# Side-chain replacements in a minibinder for a cupin domain-containing protein

The target is a cupin domain-containing protein from Actinomycetes.

Target sequence: MSFFDLLADEGWEPLEFFQGDPTFYWNDGGFIANAPVDIAATLDGAMWRSTNVEPAFRWQGRRIRPDFTVPKRHVNHPQLMIVVGGQLTVEYGANGEQTRQLGPGEFWTGDEGVPFTITSGPEGVTYLECWDLQPLGLIETTWHDDGHWKRRESGSKKFPQP

Starting binder sequence: MSEDDKKAVRMIERFLERMREVLIAEGEEELVELVDELLEFLAENPDDVKKNVKLFIYMIQAFEQYRLERRRRQ

The two are predicted to dock like this:
């Protein structure tokens, strides 16, 4: 008997912001309303979501292509990120002063209101986002205007420009 | 245990407790029993964070496969 396999090729669909998906896992009311078009366009082709997510269970599988940085944002609720495959680097805090590097089985807890970026490793990343609270729709994402950490002037993880 | 480890274990515990409530409301008694076993393991072994996270990953994969198979049969 096989389990639902988070590392399999099956069960993943592209994360497409510009198509107005009403079942969007990013807490559509807050995330879509606050996402600039260029941020949404940048994420197109860079991320996938699991298709076997049951809405009653507040978790979502994510994949990010190799060497990609999701722009700076914060959320209005604590979250738990657990890496299942590949690597993920999290930079967080008011100035990105905290850093966690995560391999399979490792995790990061994000506090509400604390800015963060995540960067996938050279093989990409497969990870879980887990939320311990209902009801659905109370989780909002706020994207930051600059999308990157100002403390780095060169050679740093920069927000991809269109 | 680090502060981040304590937060993760507490979040896993609260997630499992919420999942338990949903499964009870849906009448999924076998899955409720599995969640209760995981909650018991976590209560007895809170400091073994790596194993708690690993079991949590396996639980998610097993539950989704079980629910997917139930849907195909309906």
């Amino acid at each position: 008997m096989s389990f639902f396999d988070l590392l399999a090729d099956e069960g993943w669909e592209p994360l497409e912001f510009f198509q107005g998906d009403p079942t969007f896992y990013w807490n559509d009311g807050g995330f879509i309303a606050n996402a600039p078009v260029d941020i949404a366009a940048t994420l197109d082709g860079a991320m996938w979501r699991s298709t076997n997510v049951e809405p009653a269970f507040r978790w979502q599988g994510r994949r990010i292509r190799p060497d990609f940085t999701v722009p700076k944002r914060h959320v209005n609720h604590p979250q738990l990120m657990i890496v299942v495959g590949g690597q993920l680097t999290v930079e967080y805090g008011a100035n990105g002063e905290q850093t966690r590097q995560l391999g399979p089985g490792e995790f990061w807890t994000g506090d509400e209101g604390v800015p963060f970026t995540i960067t996938s490793g050279p093989e990409g990343v497969t990870y879980l986002e887990c939320w311990d609270l209902q009801p659905l729709g109370l989780i909002e994402t706020t994207w930051h205007d600059d999308g990157h950490w100002k403390r780095r002037e060169s050679g740093s993880k920069k927000f991809p420009q269109p | 245990m680090s502060e981040d480890d304590k937060k993760a274990v507490r979040m896993i515990e609260r997630f499992l407790e919420r999942m338990r409530e949903v499964l009870i409301a849906e009448g999924e008694e076998e899955l409720v029993e599995l969640v209760d076993e995981l909650l018991e393991f976590l209560a007895e072994n809170p400091d073994d964070v790596k194993k708690n996270v690993k079991l949590f990953i396996y639980m998610i994969q097993a539950f989704e496969q079980y629910r997917l198979e139930r849907r195909r049969r309906q």

All structures and outcomes here are computed predictions, not measurements.

Trial 1. After A8G, how well does the binder bind compared with the parent sequence, meaning the best design so far? Prediction: probably about as well. Ala8, in the binder's first helix, rests against target Phe107, while glycine only grazes Leu80, Phe107 and Thr109. The methyl group appears to contribute little, and the replacement is not kept.

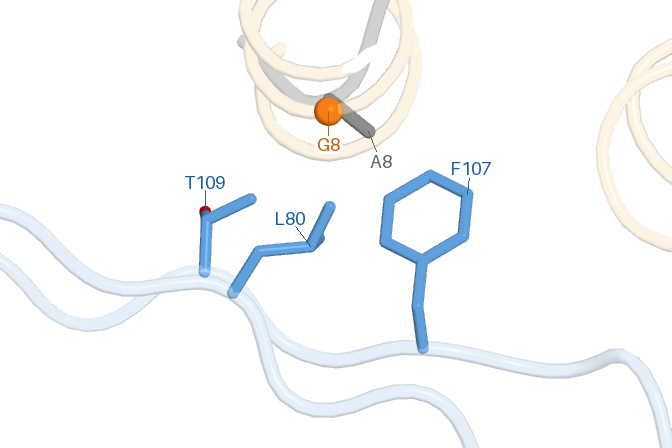
A8G beside target Leu80, Phe107 and Thr109, with the old side chain gray, the new one orange and target residues blue. Each close-up shows one of several predicted models, with close polar atoms joined by dashes; the text counts only contacts that most of the models share.

Trial 2. Which word describes the effect of R71H on binding? Prediction: none. Arg71, late in the binder's third helix, forms a salt bridge with target Glu54, whereas histidine makes no lasting contact. This ion pair seems dispensable, perhaps because binder Arg67 also pairs with Glu54. The parent sequence stays.

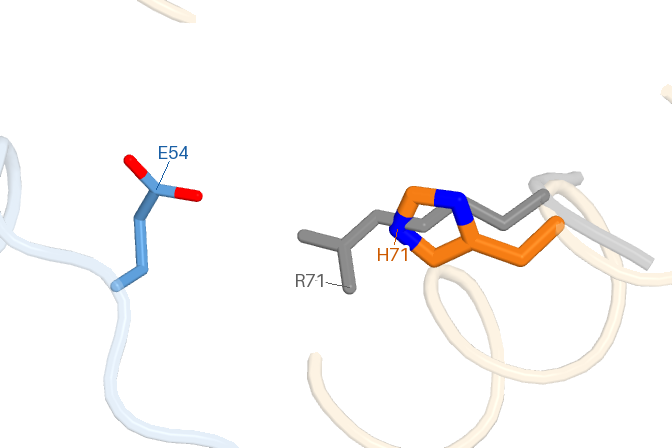
R71H with target Glu54.

Trial 3. True or false: the E64Q variant and the parent sequence bind about equally? Prediction: false; the variant binds better. Glu64, in the third helix, hydrogen-bonds to target Trp59 but lies close to the like-charged Glu54. Glutamine gives up that bond, still packs against Phe4 and Trp59, and hydrogen-bonds to the target backbone at Thr51 and Val53. A neutral amide probably helps by removing repulsion and supplying a hydrogen-bond donor. E64Q joins the parent sequence.

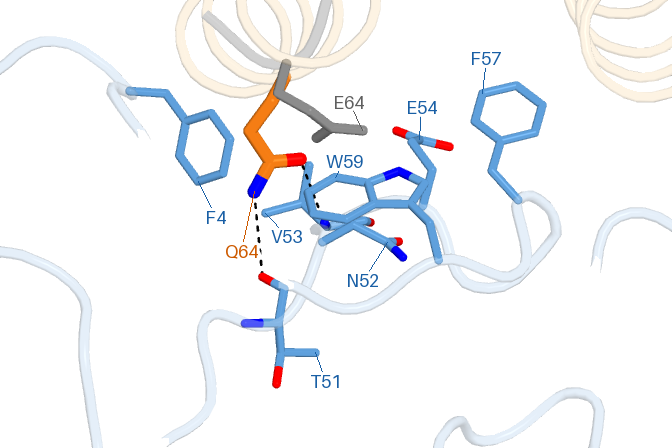
E64Q among target Phe4, Thr51, Val53, Glu54 and Trp59.

Trial 4. How well does the binder bind after I57N? Prediction: probably far less well. Ile57, in the third helix, packs against Ile82 on a target strand, while asparagine touches Leu128 instead. The likely cost is trading a hydrophobic contact for a polar amide on a surface with little to hydrogen-bond to. Ile57 stays.

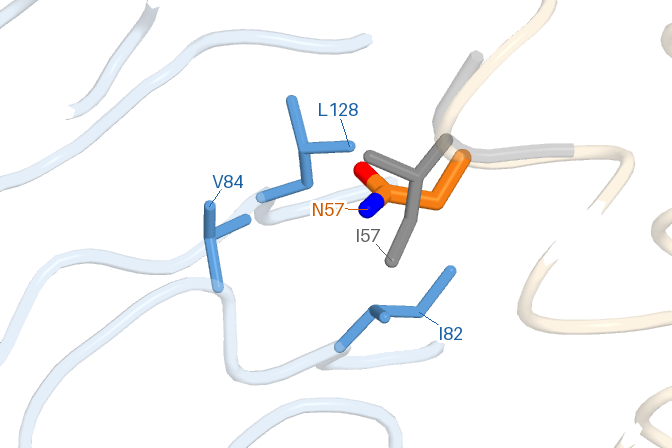
I57N near target Ile82, Val84 and Leu128.

Trial 5. What verdict sums up the effect of M11G on binding? Prediction: decline, and a steep one. From the first helix, Met11 lies across target Pro78, Gln79, Leu80 and Thr109. The glycine variant cannot be placed reliably on the target, so its contacts are unknown. Removing the long side chain presumably leaves a gap, and glycine may also loosen the helix. Met11 is retained.

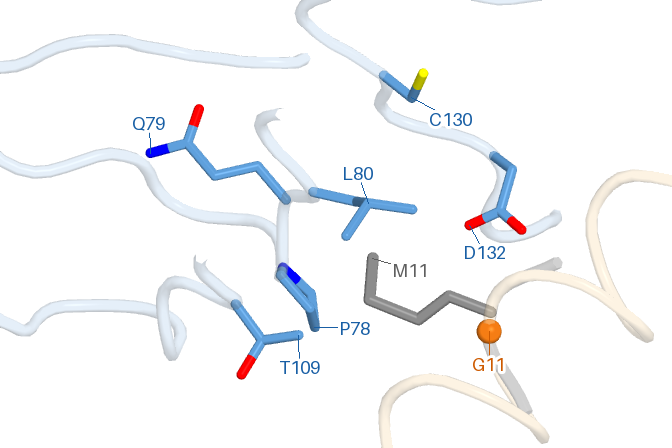
M11G laid onto the earlier design's pose, with target Pro78, Gln79, Leu80 and Thr109.

Trial 6. The F56Y variant binds about as well as the parent sequence: true or false? Prediction: false; it binds far worse. Phe56, in the third helix, sits against target Ile82 and Cys130. Tyrosine keeps only the Ile82 contact, and binder Phe15 loses touch with target Arg58. The added hydroxyl may be too bulky or too polar for this site, and Phe56 remains.

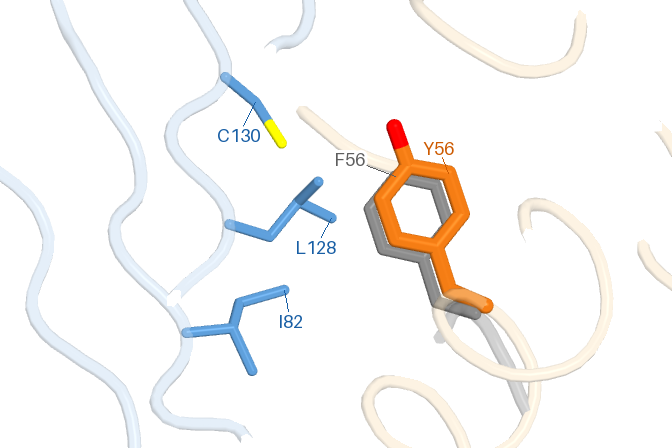
F56Y beside target Ile82, Leu128 and Cys130.

Trial 7. With Q61L in place, how well does the binder bind? Prediction: probably less well than before. Gln61, in the third helix, packs against Phe4 and Leu6 in the target's N-terminal loop and hydrogen-bonds to the Leu6 backbone. Leucine touches Phe3 and Leu6 but cannot make that bond, which plausibly explains the loss despite the hydrophobic surroundings. The replacement is dropped.

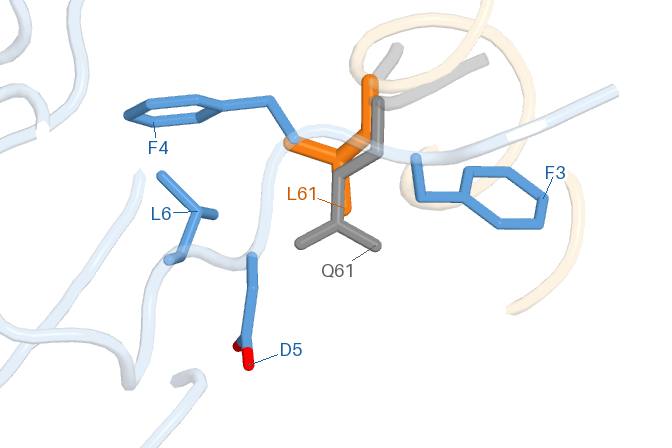
Q61L against target Phe3, Phe4, Asp5 and Leu6.

Trial 8. What does A8E do to binding? Prediction: decline, by a wide margin. Binder Ala8 faces target Phe107, and with glutamate there the model finds no trustworthy arrangement of the complex. A carboxylate pressed toward this nonpolar surface would have to shed water with little in return, which is a possible cause. The parent sequence is unchanged.

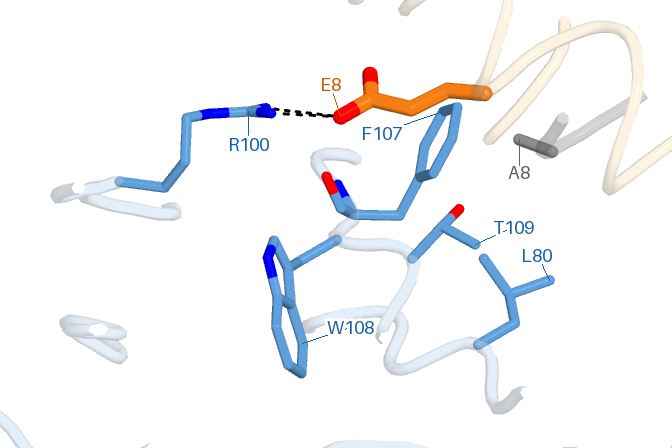
A8E near target Leu80, Arg100, Phe107 and Thr109.

Trial 9. Is it true or false that the F56W variant and the parent sequence bind about equally? Prediction: false; the variant binds worse. Tryptophan only brushes target Ile82 and Cys130, against which binder Phe56 packs well. As with tyrosine, binder Phe15 loses its contact with target Arg58. Both larger, more polar rings fall short, suggesting a site closely fitted to phenylalanine, which stays.

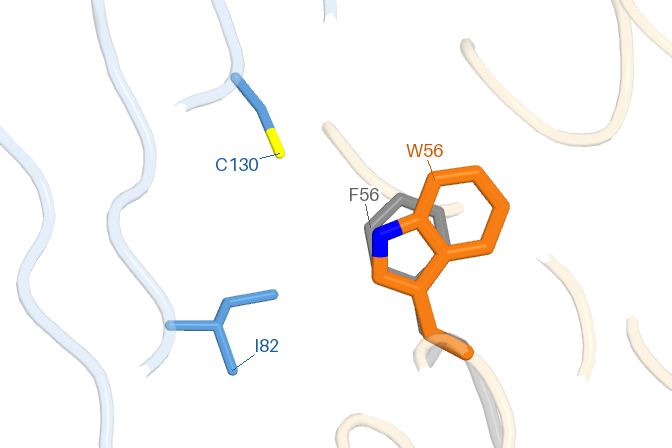
F56W with target Ile82 and Cys130.

Trial 10. After V53Y, how well does the binder bind? Prediction: probably much less well. The binder's Val53, in the third helix, nestles against target Ile82 and Phe107. Tyrosine leaves both to touch Gly105 and hydrogen-bond to its backbone, while binder Gln61 loses its bond to target Leu6. The ring is likely too large for valine's place, and the new bond does not appear to compensate. Valine is kept.

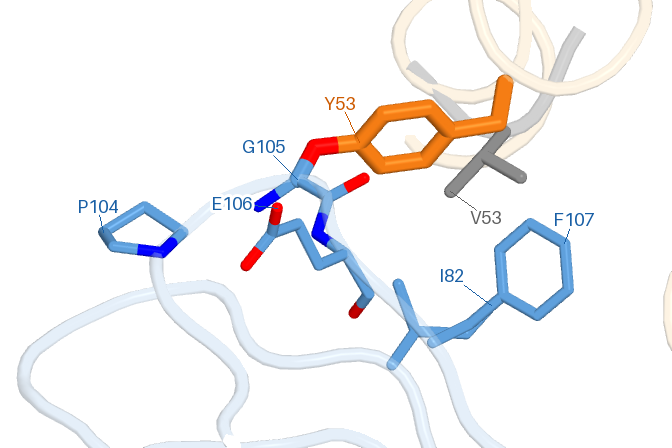
V53Y near target Ile82, Gly105 and Phe107.

Trial 11. Which word captures the effect of L68G on binding? Prediction: none. Leu68, late in the third helix, touches the target's Val53, and glycine has no steady partner. Binder Gln65 meanwhile gains a hydrogen bond to the backbone of target Ser2. The leucine contact seems peripheral, much like that of nearby Arg71. The parent sequence stands.

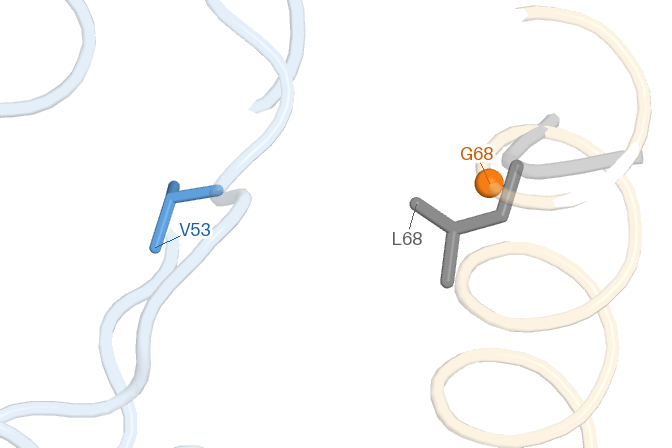
L68G with target Val53.

Trial 12. True or false: the F15H variant binds about as well as the parent sequence? Prediction: false; it binds better. Phe15, in the first helix, packs against target Arg58 and Trp59. Histidine instead touches Leu133 and hydrogen-bonds to the backbone of Phe57, Arg58 and Trp131, while binder Met19 loses contact with target Phe57. The ring nitrogens probably satisfy backbone groups that phenylalanine cannot. F15H is carried forward alongside E64Q.

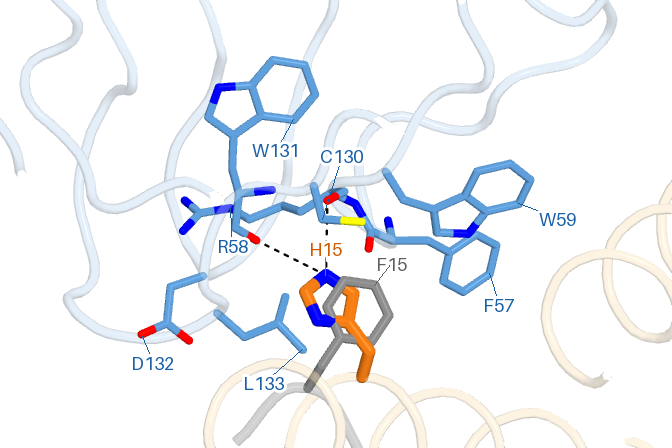
F15H among target Phe57, Arg58, Trp59, Trp131 and Leu133.

Trial 13. How well does the binder bind after A62G? Prediction: probably less well. Ala62, in the third helix, packs against target Phe3, which glycine scarcely reaches. Farther away, binder His15 loses its hydrogen bond to the target's Phe57 backbone. Weaker packing and a more flexible helix could both contribute, and Ala62 is retained.

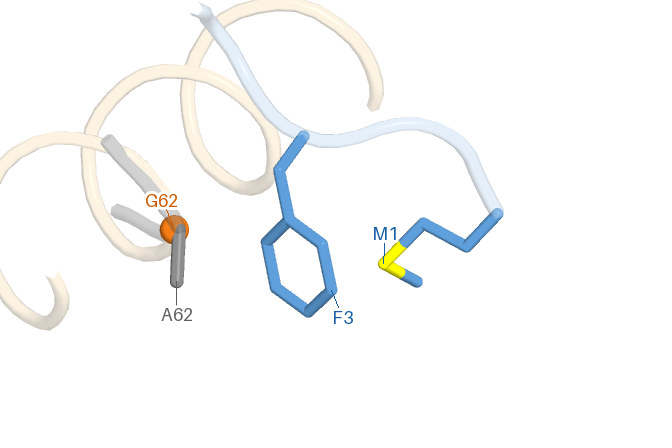
A62G beside target Met1 and Phe3.

Trial 14. What verdict describes the effect of A8M on binding? Prediction: none. Methionine preserves binder Ala8's contact with target Phe107 and also reaches Leu80, to no evident benefit. Since glycine and methionine are both tolerated, glutamate's trouble here is more likely charge than size. The replacement is not adopted.

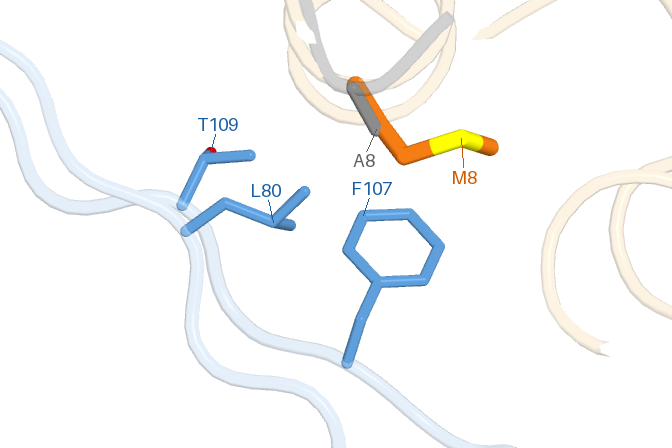
A8M against target Leu80, Phe107 and Thr109.

Trial 15. The I60E variant and the parent sequence bind about equally: true or false? Prediction: false; the variant binds worse. Ile60, in the third helix, packs against target Trp59 and Leu128. Glutamate keeps both contacts and adds a hydrogen bond to Trp59, but binder His15 loses its bond to the target's Phe57 backbone. Placing a charge among hydrophobic side chains probably costs more than the new bond returns. Ile60 stays.

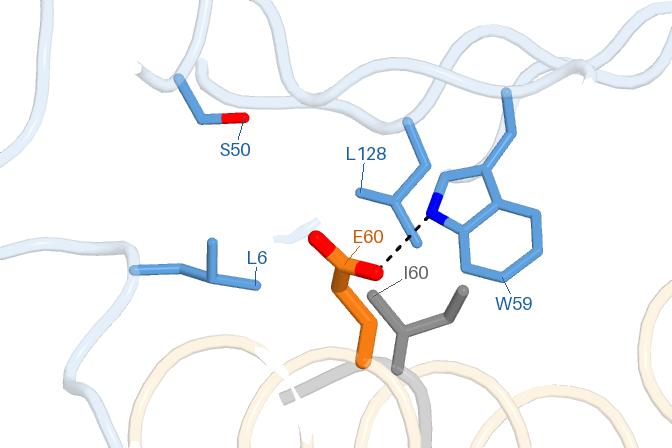
I60E near target Leu6, Trp59 and Leu128.

Trial 16. After M19R, how well does the binder bind? Prediction: probably less well than before. Met19, in the first helix, has no stable target contact in the parent sequence. Arginine gains a salt bridge with target Glu54 and packs against Phe57, but binder His15 and Phe63 lose their respective hydrogen bond and packing with that same Phe57. Arginine may disturb interactions worth more than its own, and it is not kept.

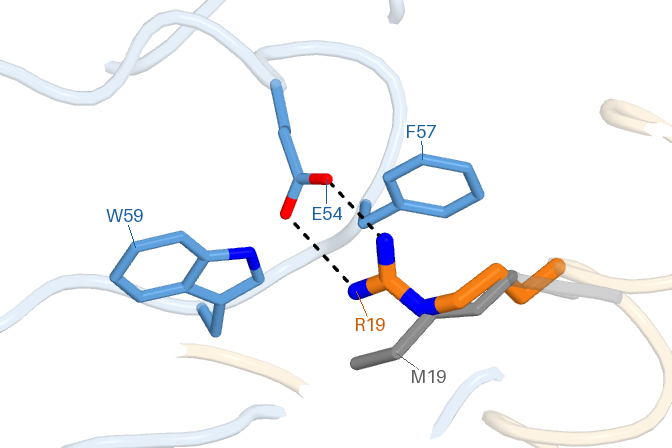
M19R with target Glu54, Phe57 and Trp59.

The best design overall carries F15H/E64Q. Its interface is modelled with confidence, and it is predicted to bind far better than the starting binder.

Final binder sequence: MSEDDKKAVRMIERHLERMREVLIAEGEEELVELVDELLEFLAENPDDVKKNVKLFIYMIQAFQQYRLERRRRQ

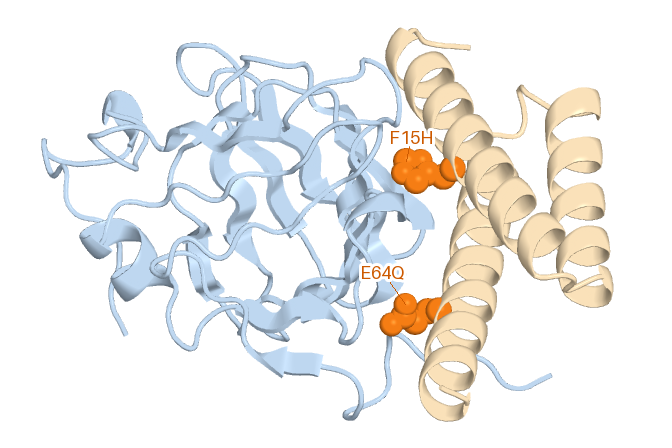
The whole final complex, with the target pale blue, the binder pale orange and the side chains of F15H/E64Q as orange spheres.

Against this target, the predictions favor well-fitted hydrophobic side chains on the strands. Binder Met11 covers target Pro78 through Leu80; binder Val53, Phe56 and Ile57 gather around target Ile82; and binder Ile60 meets target Trp59 and Leu128. Binder Ala62 supplies a small but useful contact with the target's Phe3.

Around that core, the predictions favor neutral polar groups at selected binder positions: histidine at 15 and glutamine at 61 to hydrogen-bond with the target backbone, and glutamine at 64 to pack against target Phe4 and Trp59 without repelling Glu54. Binder positions 68 and 71 appear forgiving, and position 8 accepts the uncharged residues tried.

The predictions disfavor glycine at binder positions 11 and 62, larger rings at 53 and 56, asparagine at 57, leucine at 61, glutamate at 8, 60 and 64, and arginine at 19. A new hydrogen bond or salt bridge is not expected to help if it comes at the expense of existing fit.